Engineer: The target is the copper chaperone PCu(A)C from Dasania.

Target sequence: MRIIVTCLLLMMAGWVQAELKIEQAYVRGLPPGQPNTAAFMSLNNTGSQPLTLTAISSPAAQSVELHTSRQHGDMVHMEKLDSLQIAAAETVVLQPGGHHLMLLGLHQPLAEGDSVILQFSFSDGSQTSAKLAVRSVLNEPAAQQHQHHH

Starting minibinder: QSFLMSIAELRRRLRRRLEEGGGGVNIPKLVDEIAEAQGDTSPEAKAEIARRLEILLEEIFAE

This is the structural model for those sequences.
């Protein structure tokens, strides 16, 4: 009886979910043989407290990192970010040419129709998981204009 | 008429530009250079080059 109650309390404490909505999320599908790919999404903090994203993982890859492109003059530099703060009521967009997630060391090729699970961990001990569809680069919003060509 | 550069050639060009730029690269300029070398400077061709360079930039950075 007491062991069951203790286990429930531990499960409820781990059940405290971040007040974060993950929207318009997908993983880029690349041709076979590409060891890494990107994931994009909007991170909407619907809570009253800031959230600090400190780790991401996925069973689909060896590791997941938060990367950003920074412009210095005419030059673009890539950087790894160790964390990302999302202010209360803020939406942070992860997109090409800005902040984005990199799935490094994919265990299998990813194709349109596949799904990838991402697990997000925050500094306050809260967590969120998301299931992302894989979209071929041909079906990205900018790629909607692909026509038949000779 | 137009020819696509191999991924290996794109990677070599990107890596060279990163070395010359001290870890940074002028992406719009490199896209223009590659589009001209491929013989296709259409907006669609340039968008595809930019997408390939973004992917390769992440690969080089992750090394």
């Amino acid at each position: 009886m007491r062991i069951i109650v203790t286990c429930l309390l531990l499960m409820m404490a781990g059940w405290v979910q971040a007040e974060l909505k993950i929207e318009q999320a997908y993983v880029r599908g690349l041709p076979p043989g590409q060891p890494n790919t990107a994931a994009f999404m909007s991170l909407n903090n619907t809570g009253s407290q800031p959230l600090t994203l400190t780790a991401i993982s996925s069973p689909a890859a060896q590791s997941v990192e938060l990367h950003t492109s920074r412009q210095h003059g005419d030059m673009v530099h890539m950087e790894k970010l160790d964390s990302l703060q999302i202010a209360a009521a803020e939406t942070v967009v992860l997109q090409p040419g800005g902040h984005h997630l990199m799935l490094l060391g994919l265990h299998q090729p990813l194709a349109e129709g596949d799904s990838v699970i991402l697990q997000f961990s925050f500094s306050d001990g809260s967590q969120t998981s998301a299931k992302l569809a894989v979209r071929s680069v041909l079906n990205e919003p900018a790629a909607q204009q692909h026509q038949h060509h000779h | 008429q137009s020819f696509l550069m191999s991924i290996a050639e794109l990677r070599r060009r990107l890596r060279r530009r990163l070395e010359e730029g001290g870890g940074g690269v002028n992406i719009p300029k490199l896209v223009d250079e590659i589009a001209e070398a491929q013989g296709d400077t259409s907006p669609e061709a340039k968008a595809e080059i930019a997408r390939r360079l973004e992917i390769l930039l992440e690969e080089i950075f992750a090394e």

Analyst: Every structure and outcome here is a model's prediction, plausible but not verified by measurement.

Engineer: What does N26D/R51D/F61L do to the binder?

Analyst: Asn26 rests against the target's Asp74, Arg51 against its Val137, and Phe61 against its His67, Met78, Glu79 and Lys80. Predicted affinity falls sharply, and no reliable pose emerges. An acid beside Asp74 may be repelled, and leucine may cover less surface than the ring, but the three changes can't be separated.

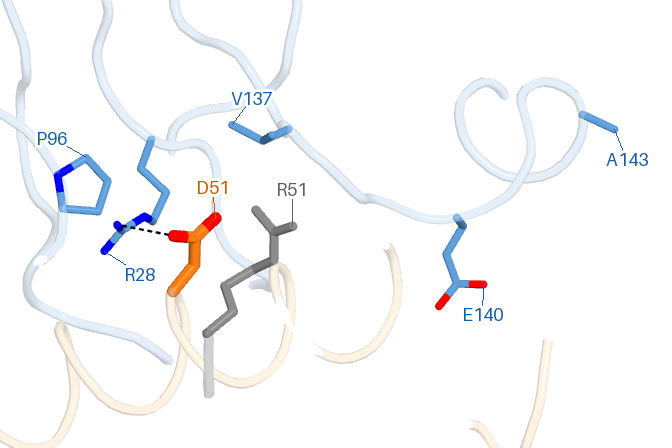
R51D near target Val137 and Glu140, with the old side chain gray, the new one orange and target residues blue. These views use one predicted model apiece and draw its polar contacts as dashes; the discussion ignores those that don't recur across predictions.

Engineer: And E54R/I55R?

Analyst: Glu54 forms a salt bridge with target Arg28 and touches Pro96, while Ile55 lies against target Leu30. The mutant is a far poorer predicted binder, with no trustworthy placement. Plausibly, one arginine repels Arg28 and the other puts charge on a greasy contact.

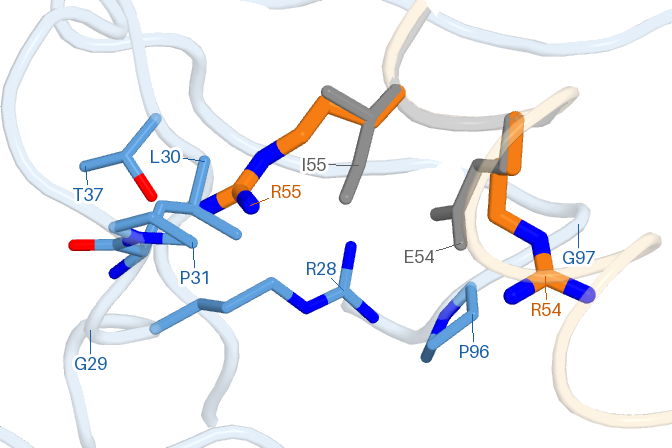
E54R/I55R laid onto the parent's pose, near target Arg28, Leu30 and Pro96.

Engineer: What about E58K alone?

Analyst: Glu58, in the binder's third helix, hydrogen-bonds to the target's His67 and His100 and touches its Met78 and Met102. The change is predicted to diminish binding greatly, and the model can't settle on a pose. Lysine can't accept hydrogen bonds as a carboxylate does, so this site probably favors the acid.

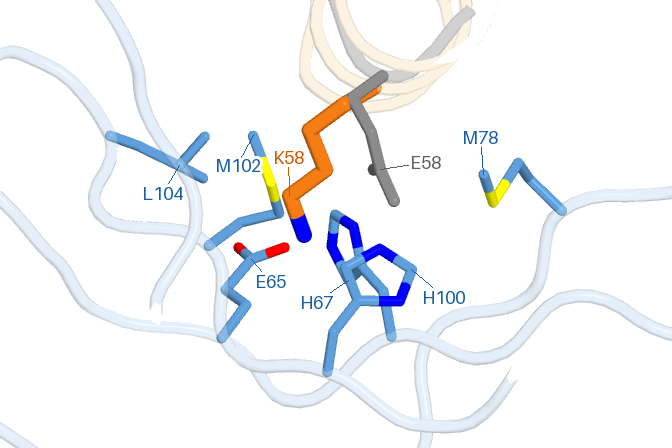
E58K laid onto the parent's pose, near target His67, His100 and Met102.

Engineer: How does G24D/R51E fare?

Analyst: Gly24, in the binder's short strand, hydrogen-bonds through its backbone to target His77, and Arg51 meets target Val137. This mutant is much less likely to bind, by the model, and has no dependable pose. Aspartate is a poor strand former, and Glu51 might repel the target's nearby Glu140. Either could be responsible.

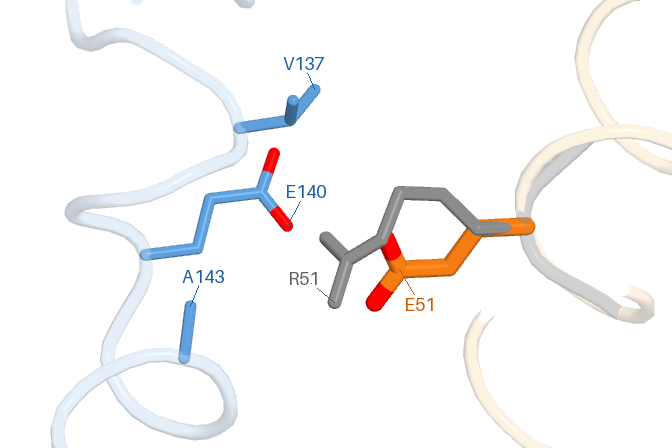
R51E laid onto the parent's pose, near target Val137 and Glu140.

Engineer: Take G21P/L57I/E58P.

Analyst: Gly21 only grazes the target's Met75 and His77. Leu57 leans on its Met78, and Glu58 bonds to its His67 and His100. The mutant underperforms badly in silico, leaving its placement uncertain. Proline at 58 removes the carboxylate and likely disrupts the helix, though the other changes may contribute.

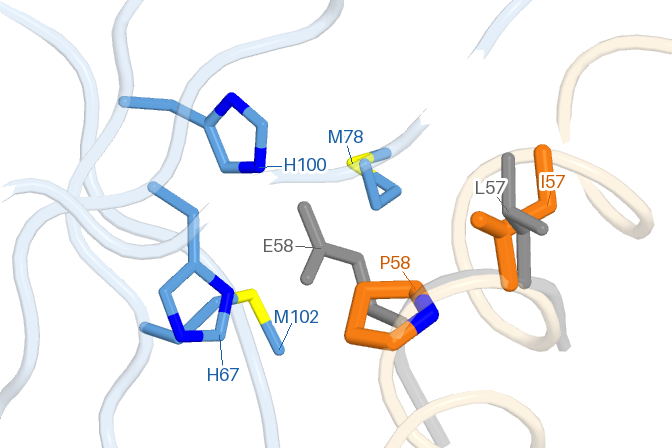
L57I/E58P laid onto the parent's pose, near target His67, Met78 and His100.

Engineer: What happens with L57Y/E58N/E59N?

Analyst: Leu57 and Glu58 hold those same contacts, and Glu59 just brushes target Gln34. Predicted affinity falls steeply, with no convincing pose. Asparagine is shorter than glutamate and neutral, so it may miss the histidines, while tyrosine may crowd target Met78.

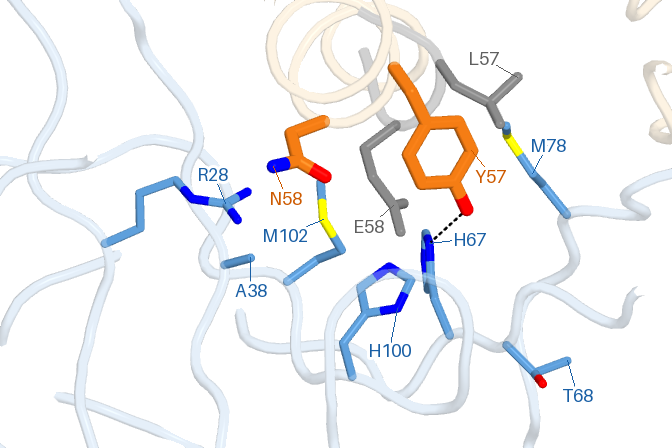
L57Y/E58N near target His67, Met78 and His100.

Engineer: And G24S?

Analyst: Gly24 offers only its backbone bond to target His77. Here predicted affinity rises, and the mutant becomes the parent. Ser24 sits against target Met75. Serine is less flexible than glycine, so it may also steady the strand that pairs with the target's Val76.

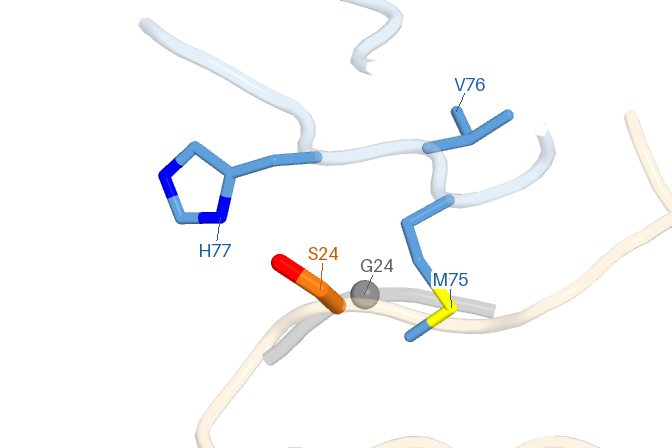
G24S beside target Met75, Val76 and His77.

Engineer: What does L57F/E58D do?

Analyst: Leu57 touches target Met78, and Glu58 reaches the two target histidines. It is a much poorer predicted binder than the new parent, with no reliable pose. Aspartate keeps the charge but is one carbon shorter, which suggests reach matters, although the bulkier Phe57 could also be at fault.

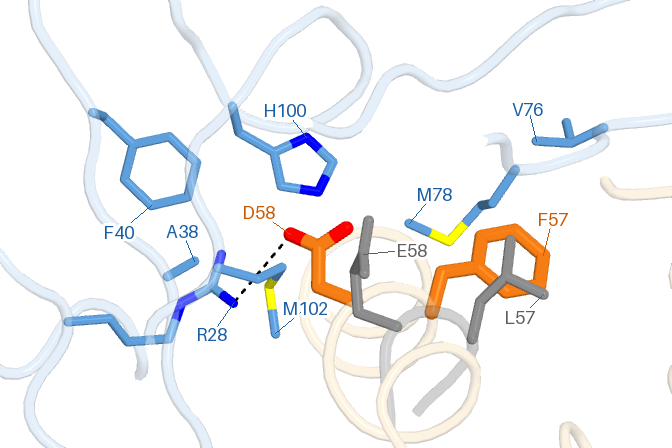
L57F/E58D near target Met78, His100 and Met102.

Engineer: How about E54F?

Analyst: Glu54 makes the salt bridge to target Arg28. The change is predicted to boost binding and is carried forward. Phe54 lies against the target's Val76 and Gly97, and the binder's Ile27 gains a backbone bond to target Asp74, while Glu58 loses touch with target Met78. Nonpolar packing and better strand pairing apparently outweigh an ion pair.

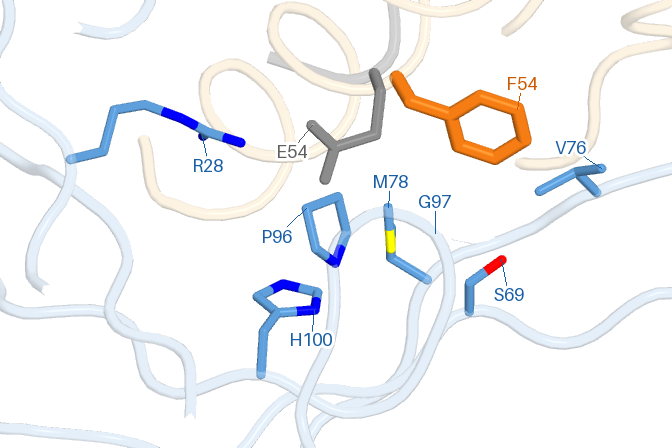
E54F among target Arg28, Val76 and Gly97.

Engineer: And G23N/F61P?

Analyst: In this parent, Gly23 makes only glancing contact with the target's Val76 and His77, and Phe61 covers its His67 and Met78 through Lys80. The mutant outperforms the parent in silico and replaces it.

The pose shifts. Asn23 makes backbone bonds to the target's His77 and Met78, and Pro61 settles on its Met102 and Leu104. Ser24 trades target Met75 for a hydrogen bond to His77, Arg11 bonds to target Gln34, and Glu58 meets target Phe40. Extended strand pairing and a compact ring at 61 could both help, but neither change is isolated.

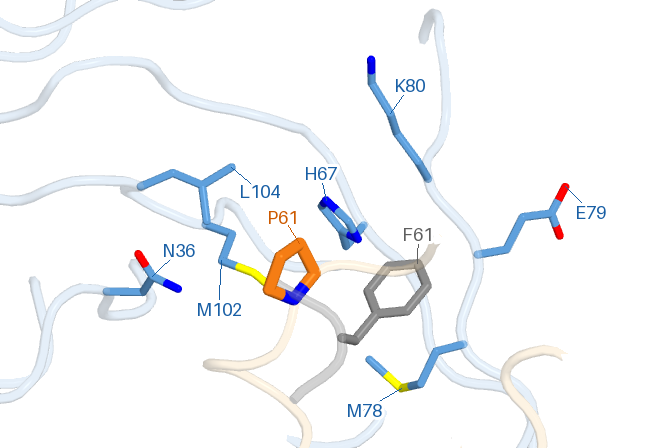
F61P near target Met78, Met102 and Leu104.

Engineer: In that pose, what does E48A/E58K do?

Analyst: Glu48 has no lasting target contact. Glu58 now forms a salt bridge with the target's Arg28, bonds to the backbone of its Gly97, and touches its Phe40, Pro96 and His100. Predicted affinity falls a long way, and the pose becomes uncertain. Lysine is the likelier cause, since it would face a positive arginine and had a similar effect alone.

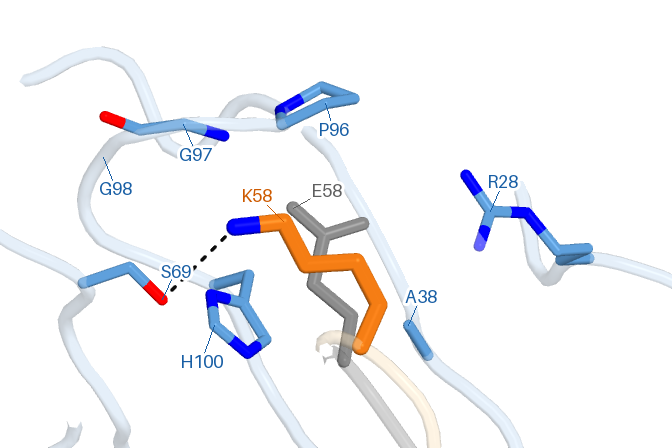
E58K near target Arg28, Gly97 and His100.

Engineer: What about L4V/S24L/P28D?

Analyst: Leu4 has no stable partner, Ser24 bonds to target His77, and the binder's Pro28 rests on target Asp74. By the model, the mutant is far less likely to bind. Val4 stays clear, Leu24 touches the target's Met75 and His77, and Asn23 loses its bond to His77. Asp28 sits close to Asp74, making repulsion between the acids a reasonable suspect.

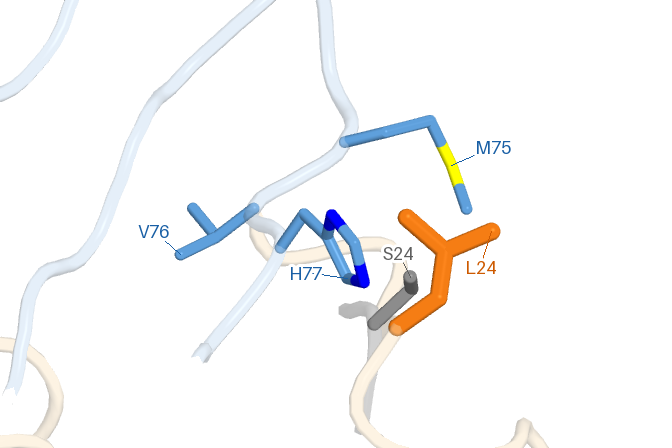
S24L beside target Met75 and His77.

Engineer: How does N23L/F54Y compare?

Analyst: Asn23 makes backbone bonds to the target's His77 and Met78, and Phe54 lies on its Val76. This is a poorer predicted binder. Leu23 keeps both bonds and adds contact with Met78, while Tyr54 swaps Val76 for a hydrogen bond to target Gln71. Arg51 and Ile55 also gain contacts, at the target's Val137 and Leu138. Lost packing at 54 may be the cost, but the contacts don't clearly explain the drop.

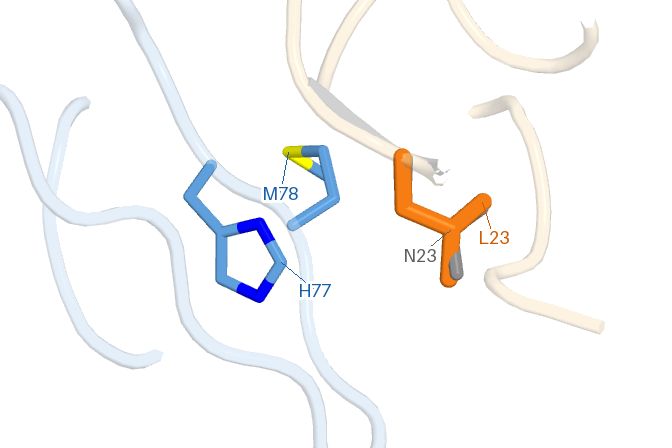
N23L beside target His77 and Met78.

Engineer: And S6P/R15K/E59Q?

Analyst: Ser6 and Arg15 have no steady hold on the target. Glu59 touches its Leu30 and makes a backbone bond to its Asn36. Predicted affinity rises, so all three changes carry forward. Gln59 keeps those contacts, packs against Asn36 and hydrogen-bonds to target Gln34, though Glu58 lets go of target Pro96. A neutral amide, able to both donate and accept hydrogen bonds, may suit this patch. Pro6 and Lys15 remain off the interface but could help indirectly.

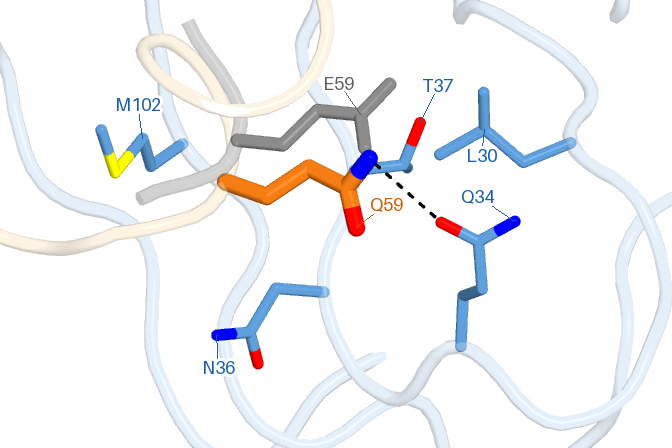
E59Q near target Leu30, Gln34 and Asn36.

Engineer: What does E58T do?

Analyst: Glu58 pairs with the target's Arg28, bonds to its Gly97 backbone, and touches its Phe40 and His100. The change is predicted to diminish binding severely. Thr58 still hydrogen-bonds to Arg28 and touches His100, but the salt bridge and the other contacts go. Gln59 also loses target Gln34, while Leu18 gains target Met78. A short, neutral side chain seems unable to supply glutamate's charge and reach.

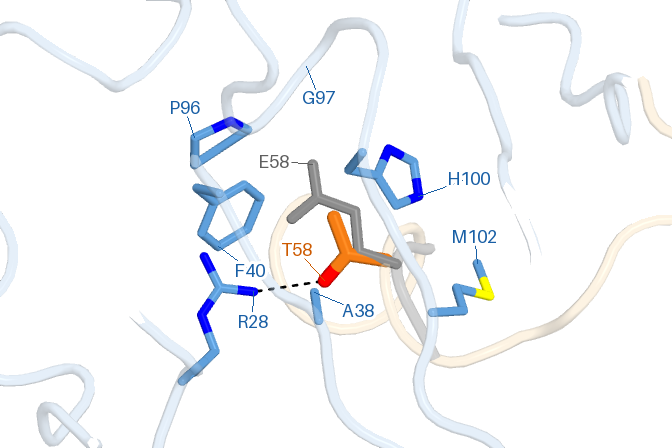
E58T near target Arg28, Phe40, Gly97 and His100.

Engineer: How about S24W?

Analyst: Ser24 hydrogen-bonds to target His77. Predicted affinity is essentially unchanged, and the parent stays. Trp24 spreads over the target's His72, Met75 and His77, while Asn23 loses its bond to His77. The broader packing may just offset the lost hydrogen bonds.

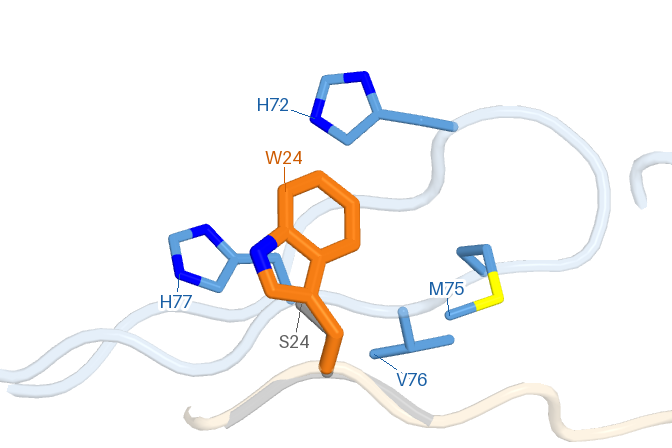
S24W near target His72, Met75 and His77.

Engineer: And S24K?

Analyst: It replaces the same serine bonded to target His77. This mutant underperforms in silico. Lys24 only leans on His77, and Asn23 again loses its bond there, although Glu58 regains target Pro96. Lysine seems to give up the same bonds as tryptophan with less packing in return.

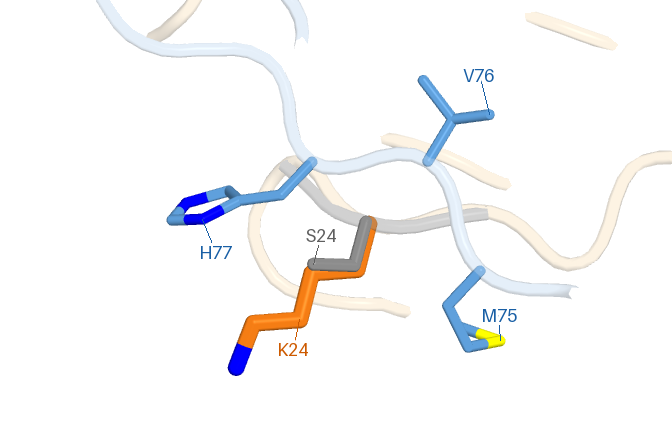
S24K beside target Met75 and His77.

Engineer: What happens with R11K/L18V/F54V?

Analyst: Arg11 bonds to the target's Gln34, Leu18 skims its Met78, and Phe54 rests on its Val76. The mutant is less likely to bind, by the model. Val18 packs against Met78, but Lys11 only grazes the target's Gln34 and Pro35, and Val54 has no steady partner. The shorter side chains at 11 and 54 probably fall out of reach, though their shares of the loss are unknown.

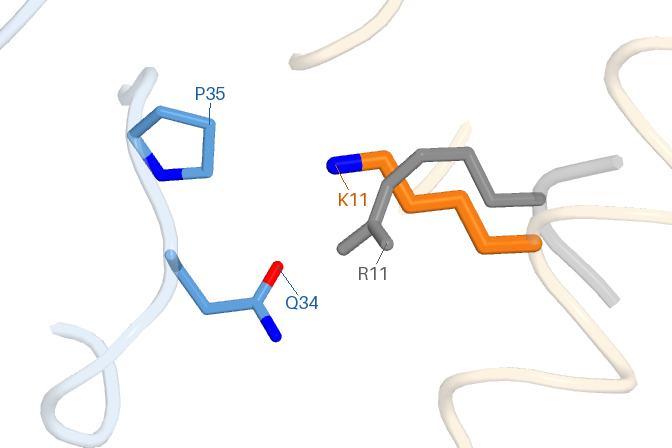
R11K near target Gln34 and Pro35.

Engineer: And P61L?

Analyst: Pro61 sits on the target's Met102 and Leu104. Predicted affinity falls sharply, and no credible pose remains. Leucine is nonpolar too, so that alone seems insufficient. Proline's compact shape or its restraint on the backbone may be what this shifted pose needs.

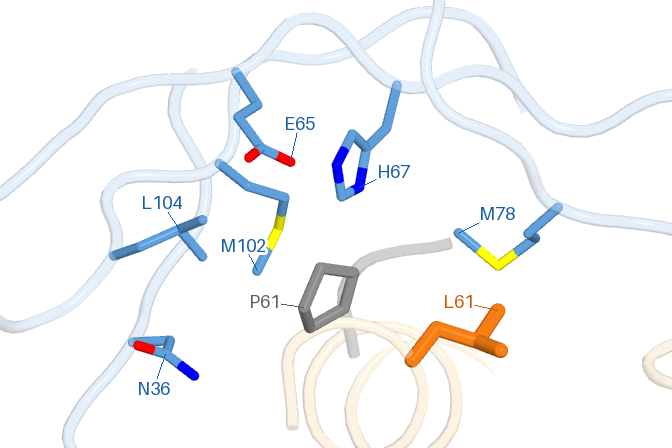
P61L near target Met102 and Leu104.

Engineer: Which design is best overall?

Analyst: The one carrying S6P/R15K/G23N/G24S/E54F/E59Q/F61P. It is a far better predicted binder than the start, and its interface is modelled with confidence.

Final sequence: QSFLMPIAELRRRLKRRLEEGGNSVNIPKLVDEIAEAQGDTSPEAKAEIARRLFILLEQIPAE

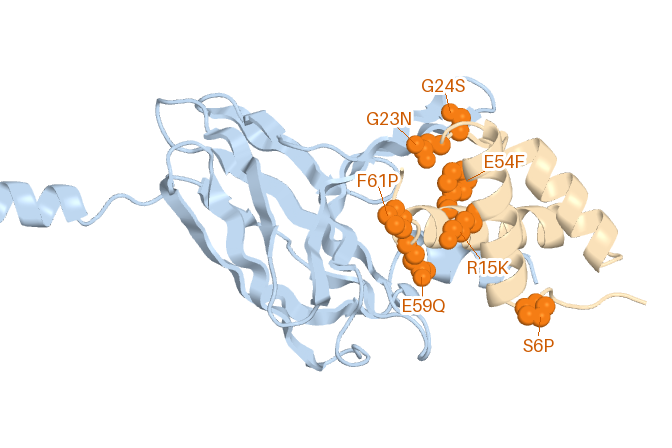
The final complex, with the target pale blue, the binder pale orange and side chains that differ from the start as orange spheres.

Engineer: So what does this target want from a binder?

Analyst: The predictions favor two contact regions. In one, the binder's Asn23, Val25 and Ile27 pair their backbones with the target's Met78, Val76 and Asp74. Position 24 does well with serine bonded to target His77, and about equally with tryptophan.

The other is the third helix and the loop after it. Glutamate at 58 appears central, bridging to target Arg28 and bonding to Gly97, and every mutant that replaces it fares far worse. Around it, the predictions favor nonpolar packing: Phe54 on the target's Val76, Ile55 on its Val137, Leu57 on its Met78, and Pro61 on its Met102 and Leu104. Gln59 and Arg11 supply hydrogen bonds to target Gln34.

Single changes argue against lysine or threonine at 58, lysine at 24, and leucine in place of Pro61. Less certainly, since they come with other changes, the predictions disfavor acids at 51 or beside target Asp74, arginines at 54 and 55, and tyrosine or valine in place of Phe54.